# Tuning a helical minibinder against an ESAT-6-like protein

The target is an ESAT-6-like protein from a Lachnospiraceae bacterium. The site runs along its helices and takes in a loop tryptophan, and an 86-residue minibinder lies against it with two helices. Nothing here was measured: all structures and effects on binding come from computational prediction.

Target sequence: MNIIETNTETMKTDTGTISGYISNLRNASKAIEGIIGTLSGSWEGEAATTYETRLKNDVTKLNELIDAISELNQGTQTAGTRYEQCENNVADIISSINV

Starting binder: SSSSEDSELLIEFLKLLARKFEQIEDFLEAVKELLSAAEAYRREESDDPDDDDEEEKREVLFETMQAMPERAREDREILSEAIRRI

Predicted structure:
């Protein structure tokens, strides 16, 4: 008799949690873009221009990373869905983790 | 119309920006840990060799996820320096 730690249940739970973090990352990235836009006319000086340019470049890289993470996460979610043909209750597991 | 109020508003926005980069660090670290586990499972379950280009893209993705939190920390230090100069 084997104790089975099913990676399928762990993978589906992790995918749902990752989707939440992806949403949080996009919201934070959008907030950063908005703040930089607001600062653009009031944060003055050669040093400010250099800092702003760096921050804009990093946000661009961050958005590209978020998109790639989202694409990978969708592929993982698709695999987990195929294993759930017997209908495990993933929503209950996700709710337990979020409490 | 006061430069003191303008400076205080600027500082407030820079602090908010730094907090957002701190959130990015935390979220990316959590995502990296979860995706690393899911990726290890995917590799163990697949017998099909992936295209070399696709495997390289995945490696670059994980390297970027590892590096981006450090970049965000550097951005927070830049913002702290900017605040100190005001």

Each mutant is built on, and compared with, the working design, meaning the best so far. Mutations are always in the binder, and target residues are labelled as such.

## The early and middle turns of helix 1

As a result of L14Y+E74N, predicted affinity falls sharply. L14 normally packs against target L39 and W43, while E74, on helix 2, forms a salt bridge with target R54. Tyrosine may crowd the first site, and neutral asparagine cannot replace the charge pair. The mutant has no reliable pose in which to check either idea.

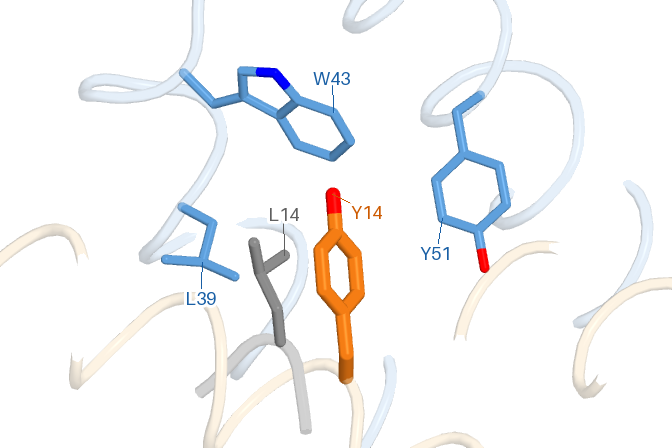
L14Y near target L39, W43 and Y51, with the old side chain in gray, the new one in orange and target residues in blue. The close-ups each come from a single predicted structure, whose polar contacts are dashed; the discussion ignores those that don't recur across predictions.

For K20L+Y41S, the computed outcome is strongly negative for binding. K20 rests on target A31 and I32, and Y41, much farther along helix 1, on target N7 and M11. Leucine removes a charge and serine a broad ring, but with no trustworthy pose, the cause stays open.

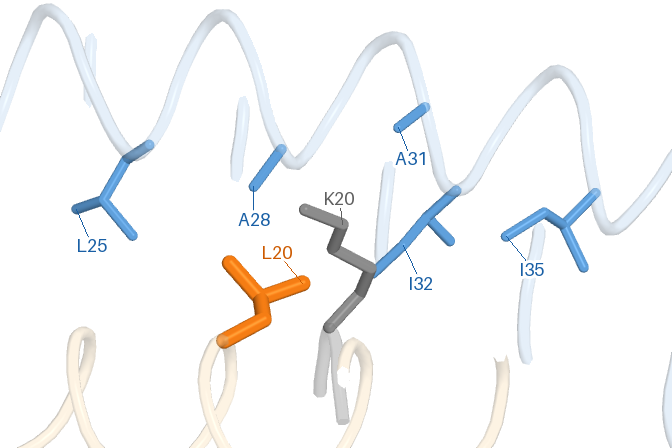
K20L near target A28, A31, I32 and I35.

In terms of binding, L14A+F27I is expected to be far inferior to the working design. I27 keeps the phenylalanine's partners, target Y21, N24 and L25. Alanine at 14, however, no longer holds target L39 and W43, making that lost hydrophobic packing the likelier cause.

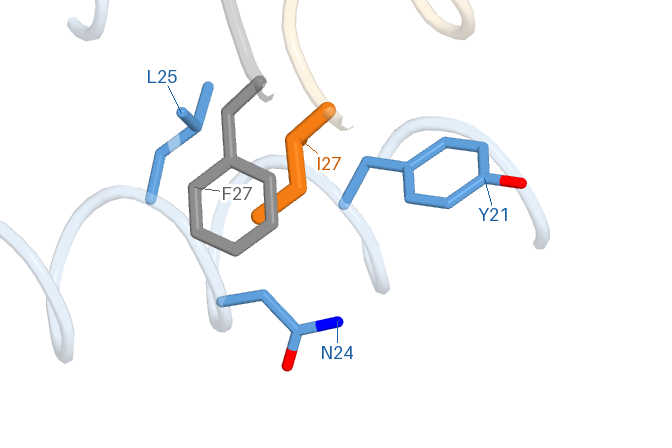
F27I beside target Y21, N24 and L25.

With F13D+F27N, predicted affinity increases. N27 retains the packing on target Y21, N24 and L25 and adds a hydrogen bond to N24, as one amide can with another. D13 only grazes target I35, T38 and L39, which F13 covered, and binder L17 loses target I36. The hydrogen bond may outweigh these losses, though neither mutation is tested alone. This mutant becomes the working design.

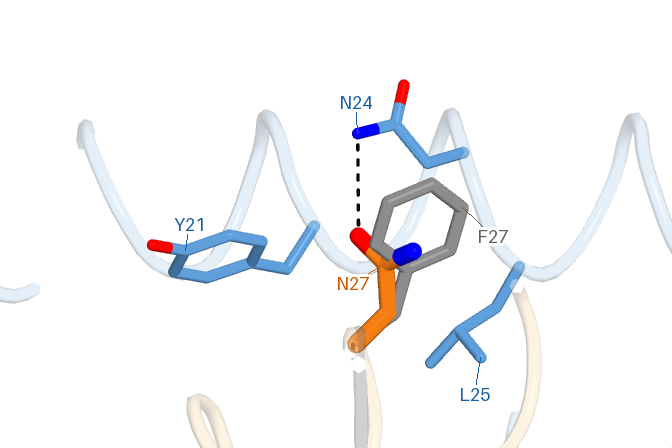
F27N beside target Y21, N24 and L25.

## The central core and the charged patch

Computed against this new working design, L34M+D75Y is strongly unfavorable. M34 keeps the leucine's contacts with target T17, I18 and Y21 and adds D14. On helix 2, Y75 touches target D58 but gives up the aspartate's salt bridge to target R54 and its packing on L55. Binder I78 also loses target R54, so the trouble plausibly centers on that arginine.

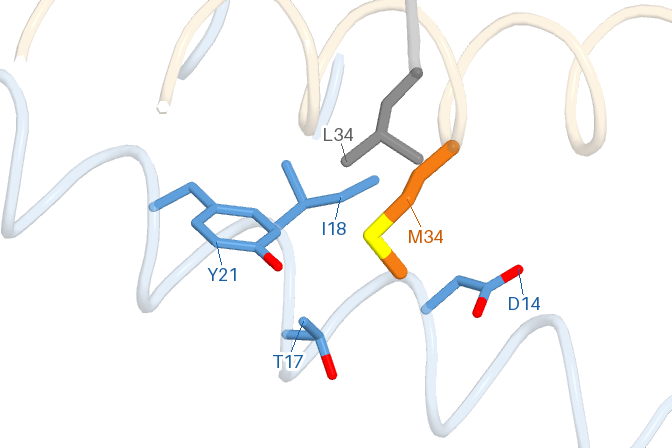
L34M beside target D14, T17, I18 and Y21.

F21R+R42Q presumably makes a much weaker binder. F21 sits between target I32 and L55, whereas R21 keeps L55, leaves I32 and forms a salt bridge with target D58. Position 42 makes no lasting contact before or after. The new ion pair probably cannot repay the cost of putting a charge among hydrophobic side chains.

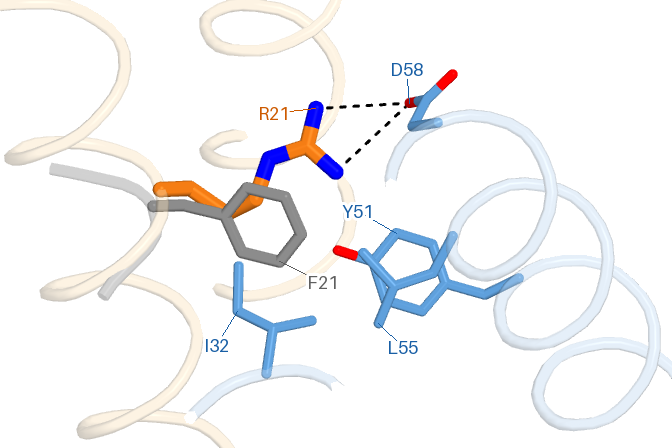
F21R among target I32, Y51, L55 and D58.

As a result of M65L+D75L, modelled affinity drops steeply. Leucine at binder position 65 still touches target L65 but misses I69, which methionine reached. L75 packs on target Y51, R54 and D58 and makes a backbone hydrogen bond to Y51, yet the salt bridge is gone again. Both replacements of D75 suggest that pairing with target R54 is worth the nearby repulsion from D58.

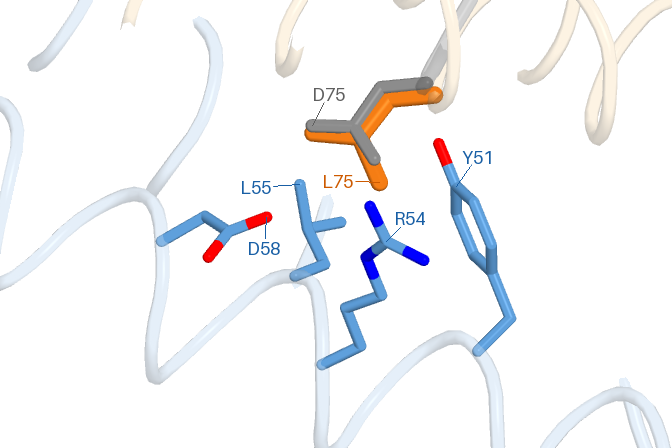
D75L beside target Y51, R54, L55 and D58.

The computed effect of I24W+R71P is heavily negative, and no dependable pose emerges. I24 fits among target L25, A28 and L62, where tryptophan may be too large. Proline removes R71's salt bridge to target D58 and, lacking a backbone NH, tends to disrupt helices. Either change could be responsible.

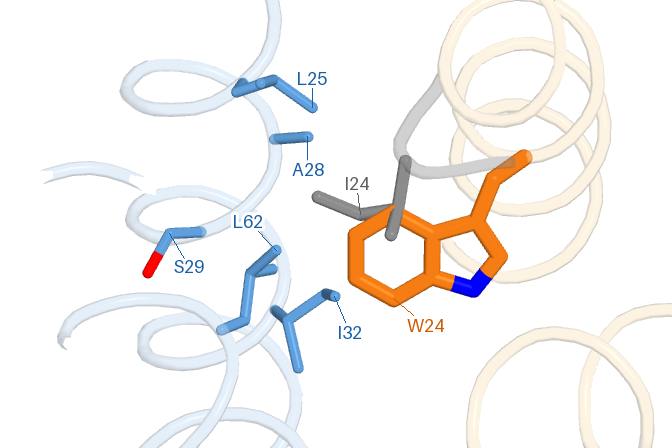
I24W among target L25, A28, I32 and L62.

## From the tryptophan loop to target Y21

For binding, L10F+L14V is predicted to be inferior to the working design. F10 keeps the leucine's contact with target W43 and adds L39, while the shorter V14 keeps L39 but loses W43. Tyrosine, alanine and valine at 14 all appear in poorer mutants, hinting that leucine has the shape to span both target residues.

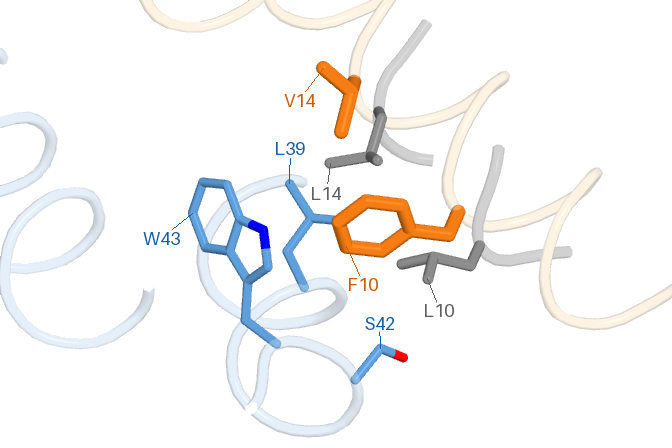
L10F and L14V near target L39, S42 and W43.

With L17W+F62K, expected affinity decreases greatly. L17 packs on target I32 and I35, and W17 extends this to I36, L39, W43 and L55. On helix 2, K62 loses the phenylalanine's contact with target L72, and neighboring L61 loses target A68. That lost packing, or crowding by the tryptophan, may outweigh its wider reach.

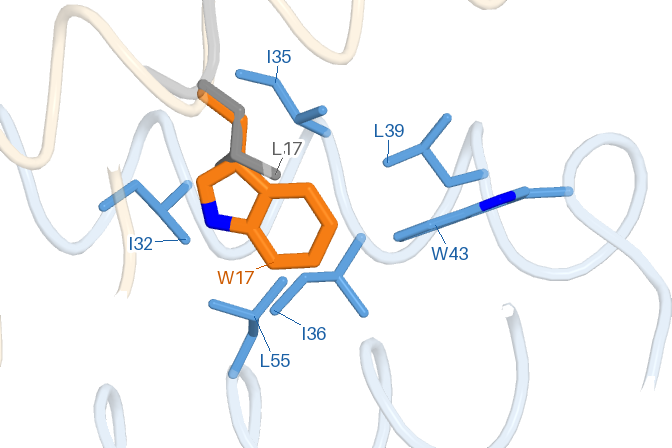
L17W among target I32, I35, I36, L39, W43 and L55.

N27T+L79K computes as strongly negative for binding. T27 keeps target Y21 and L25 but loses N24, hydrogen bond included. K79 packs on target Y51, whereas L79 had no stable partner. Threonine may be too short to serve as asparagine does, although the added charge could also hurt.

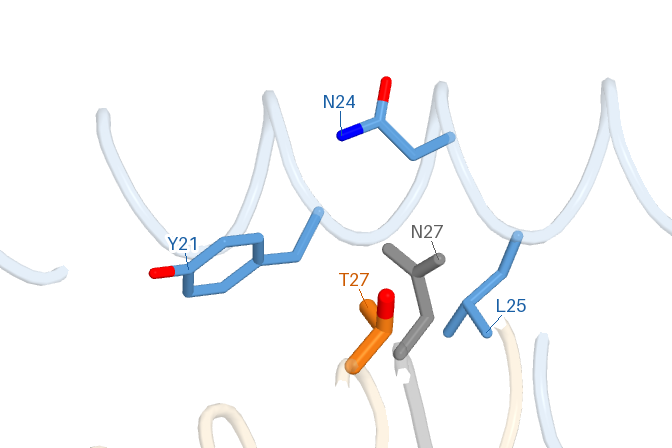
N27T beside target Y21, N24 and L25.

As a binder, N27W+M68D is presumably far inferior. W27 touches the same target residues as asparagine, without the hydrogen bond. M68 spans target K61, L62 and L65, but D68 retains only L65. A short, charged side chain probably suits this largely nonpolar stretch poorly.

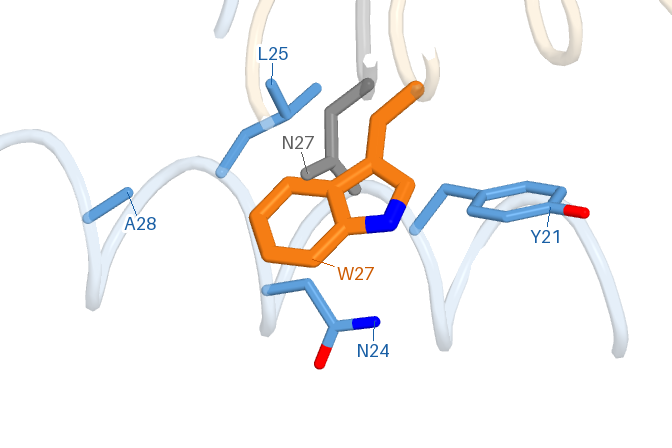
N27W beside target Y21, N24, L25 and A28.

## Helix 2 and the length of helix 1

As a result of M65S+I78M, predicted affinity rises. The longer, flexible M78 keeps the isoleucine's contacts with target Y51 and R54 and also reaches L55. S65 merely brushes target L65 and loses I69. On helix 1, L35 loses target I18 and L72, but A38 gains target L72 and a backbone hydrogen bond to T76, and R42 meets target G75. The small serine may let the helices settle differently, though the credit cannot be split. Both mutations join the working design.

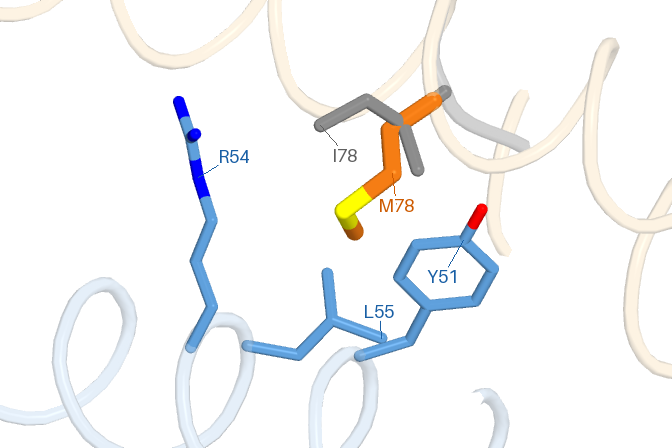
I78M beside target Y51, R54 and L55.

The computed outcome for A38I+E45L is about flat for binding. I38 packs on target I18, L72 and T76 but lacks the alanine's backbone hydrogen bond. L45 covers target A79 and Y83, as glutamate did. Nearby gains and losses seem to cancel: Y41 forms a hydrogen bond to target D14, for instance, while V31 loses target I18. The working design stays unchanged.

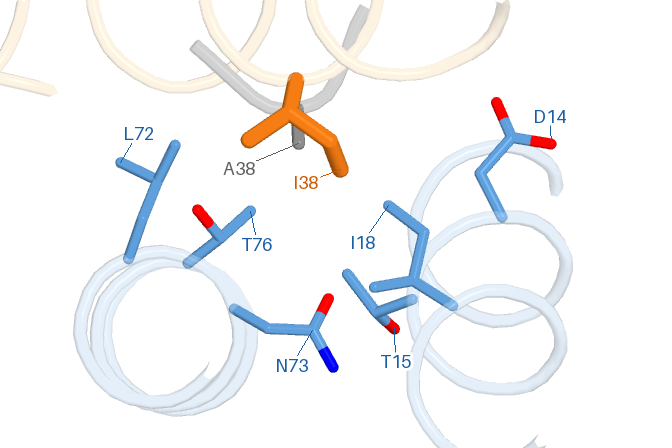
A38I near target I18, L72 and T76.

A37E+Y41M is expected to leave the binder weaker. A37 hardly reaches target D14, whereas E37 brings a like charge close to it. M41 touches only target T10, giving up the tyrosine's N7, M11, T76 and G80, and A38 loses its hydrogen bond. Repulsion and the missing ring could both contribute.

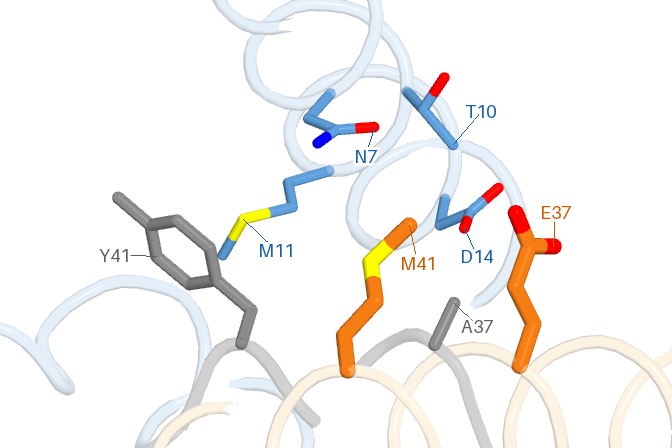
Y41M and A37E near target N7, T10, M11 and D14, with the old binder laid onto the new pose.

With L17Y+L35F, modelled affinity declines sharply. Y17 trades target I32 for G34 while keeping I35, and F35 trades target I69 for L72. The pose shifts, separating binder L14, N27 and L28 from target W43, Y21 and L65, respectively. As with tryptophan at 17, aromatic bulk may fit less well than leucine.

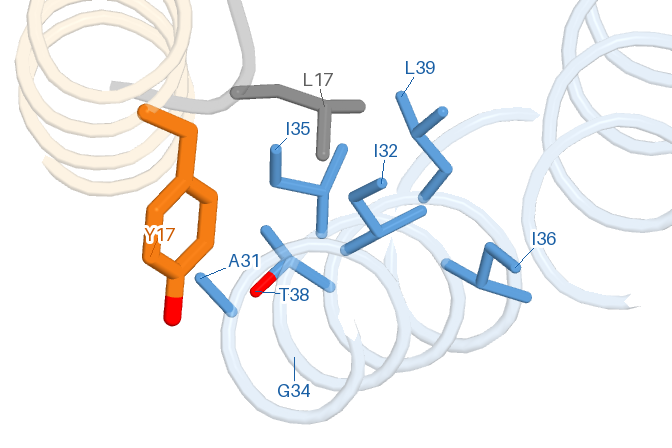
L17Y near target I32, G34 and I35.

## The whole interface

The best design overall carries F13D+F27N+M65S+I78M. It is predicted to bind better than the starting design, with a confidently modelled interface.

Final binder: SSSSEDSELLIEDLKLLARKFEQIEDNLEAVKELLSAAEAYRREESDDPDDDDEEEKREVLFETSQAMPERAREDREMLSEAIRRI

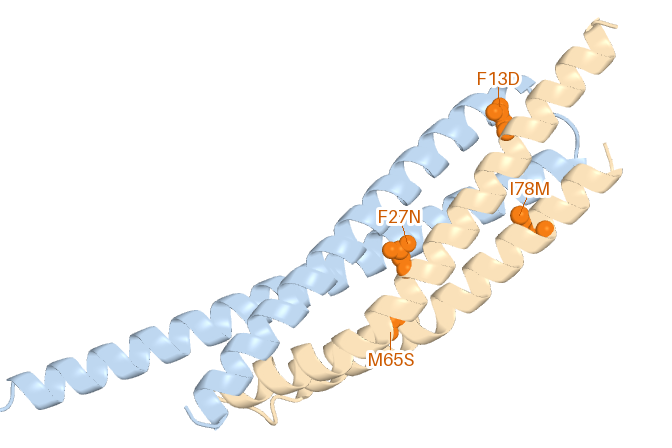
The final complex, with the target in pale blue, the binder in pale orange and side chains that differ from the start as orange spheres.

Because the mutations come in pairs, lessons about single positions are inferences. The predictions favor a hydrophobic stripe on helix 1: leucines at 10 and 14 against target W43, L17 and F21 around target I32, and a compact I24 against target L25 and A28. Farther along, they favor asparagine at 27 to hydrogen-bond with target N24, and tyrosine at 41 to span target M11 and T76.

On helix 2, they favor nonpolar reach from M68 to target L62 and L65, and from M78 to target Y51 and L55. Charges should be complementary, with E74 and D75 facing target R54, and R71 facing target D58. Positions 13 and 65 tolerate small polar residues, at least alongside their partner mutations.

The predictions disfavor larger rings at 14, 17 and 24, shorter side chains at 14, charges at 21, 62 and 68, an acid near target D14, and proline within a helix. Extra contacts alone do not appear to make up for lost salt bridges or disturbed hydrophobic packing.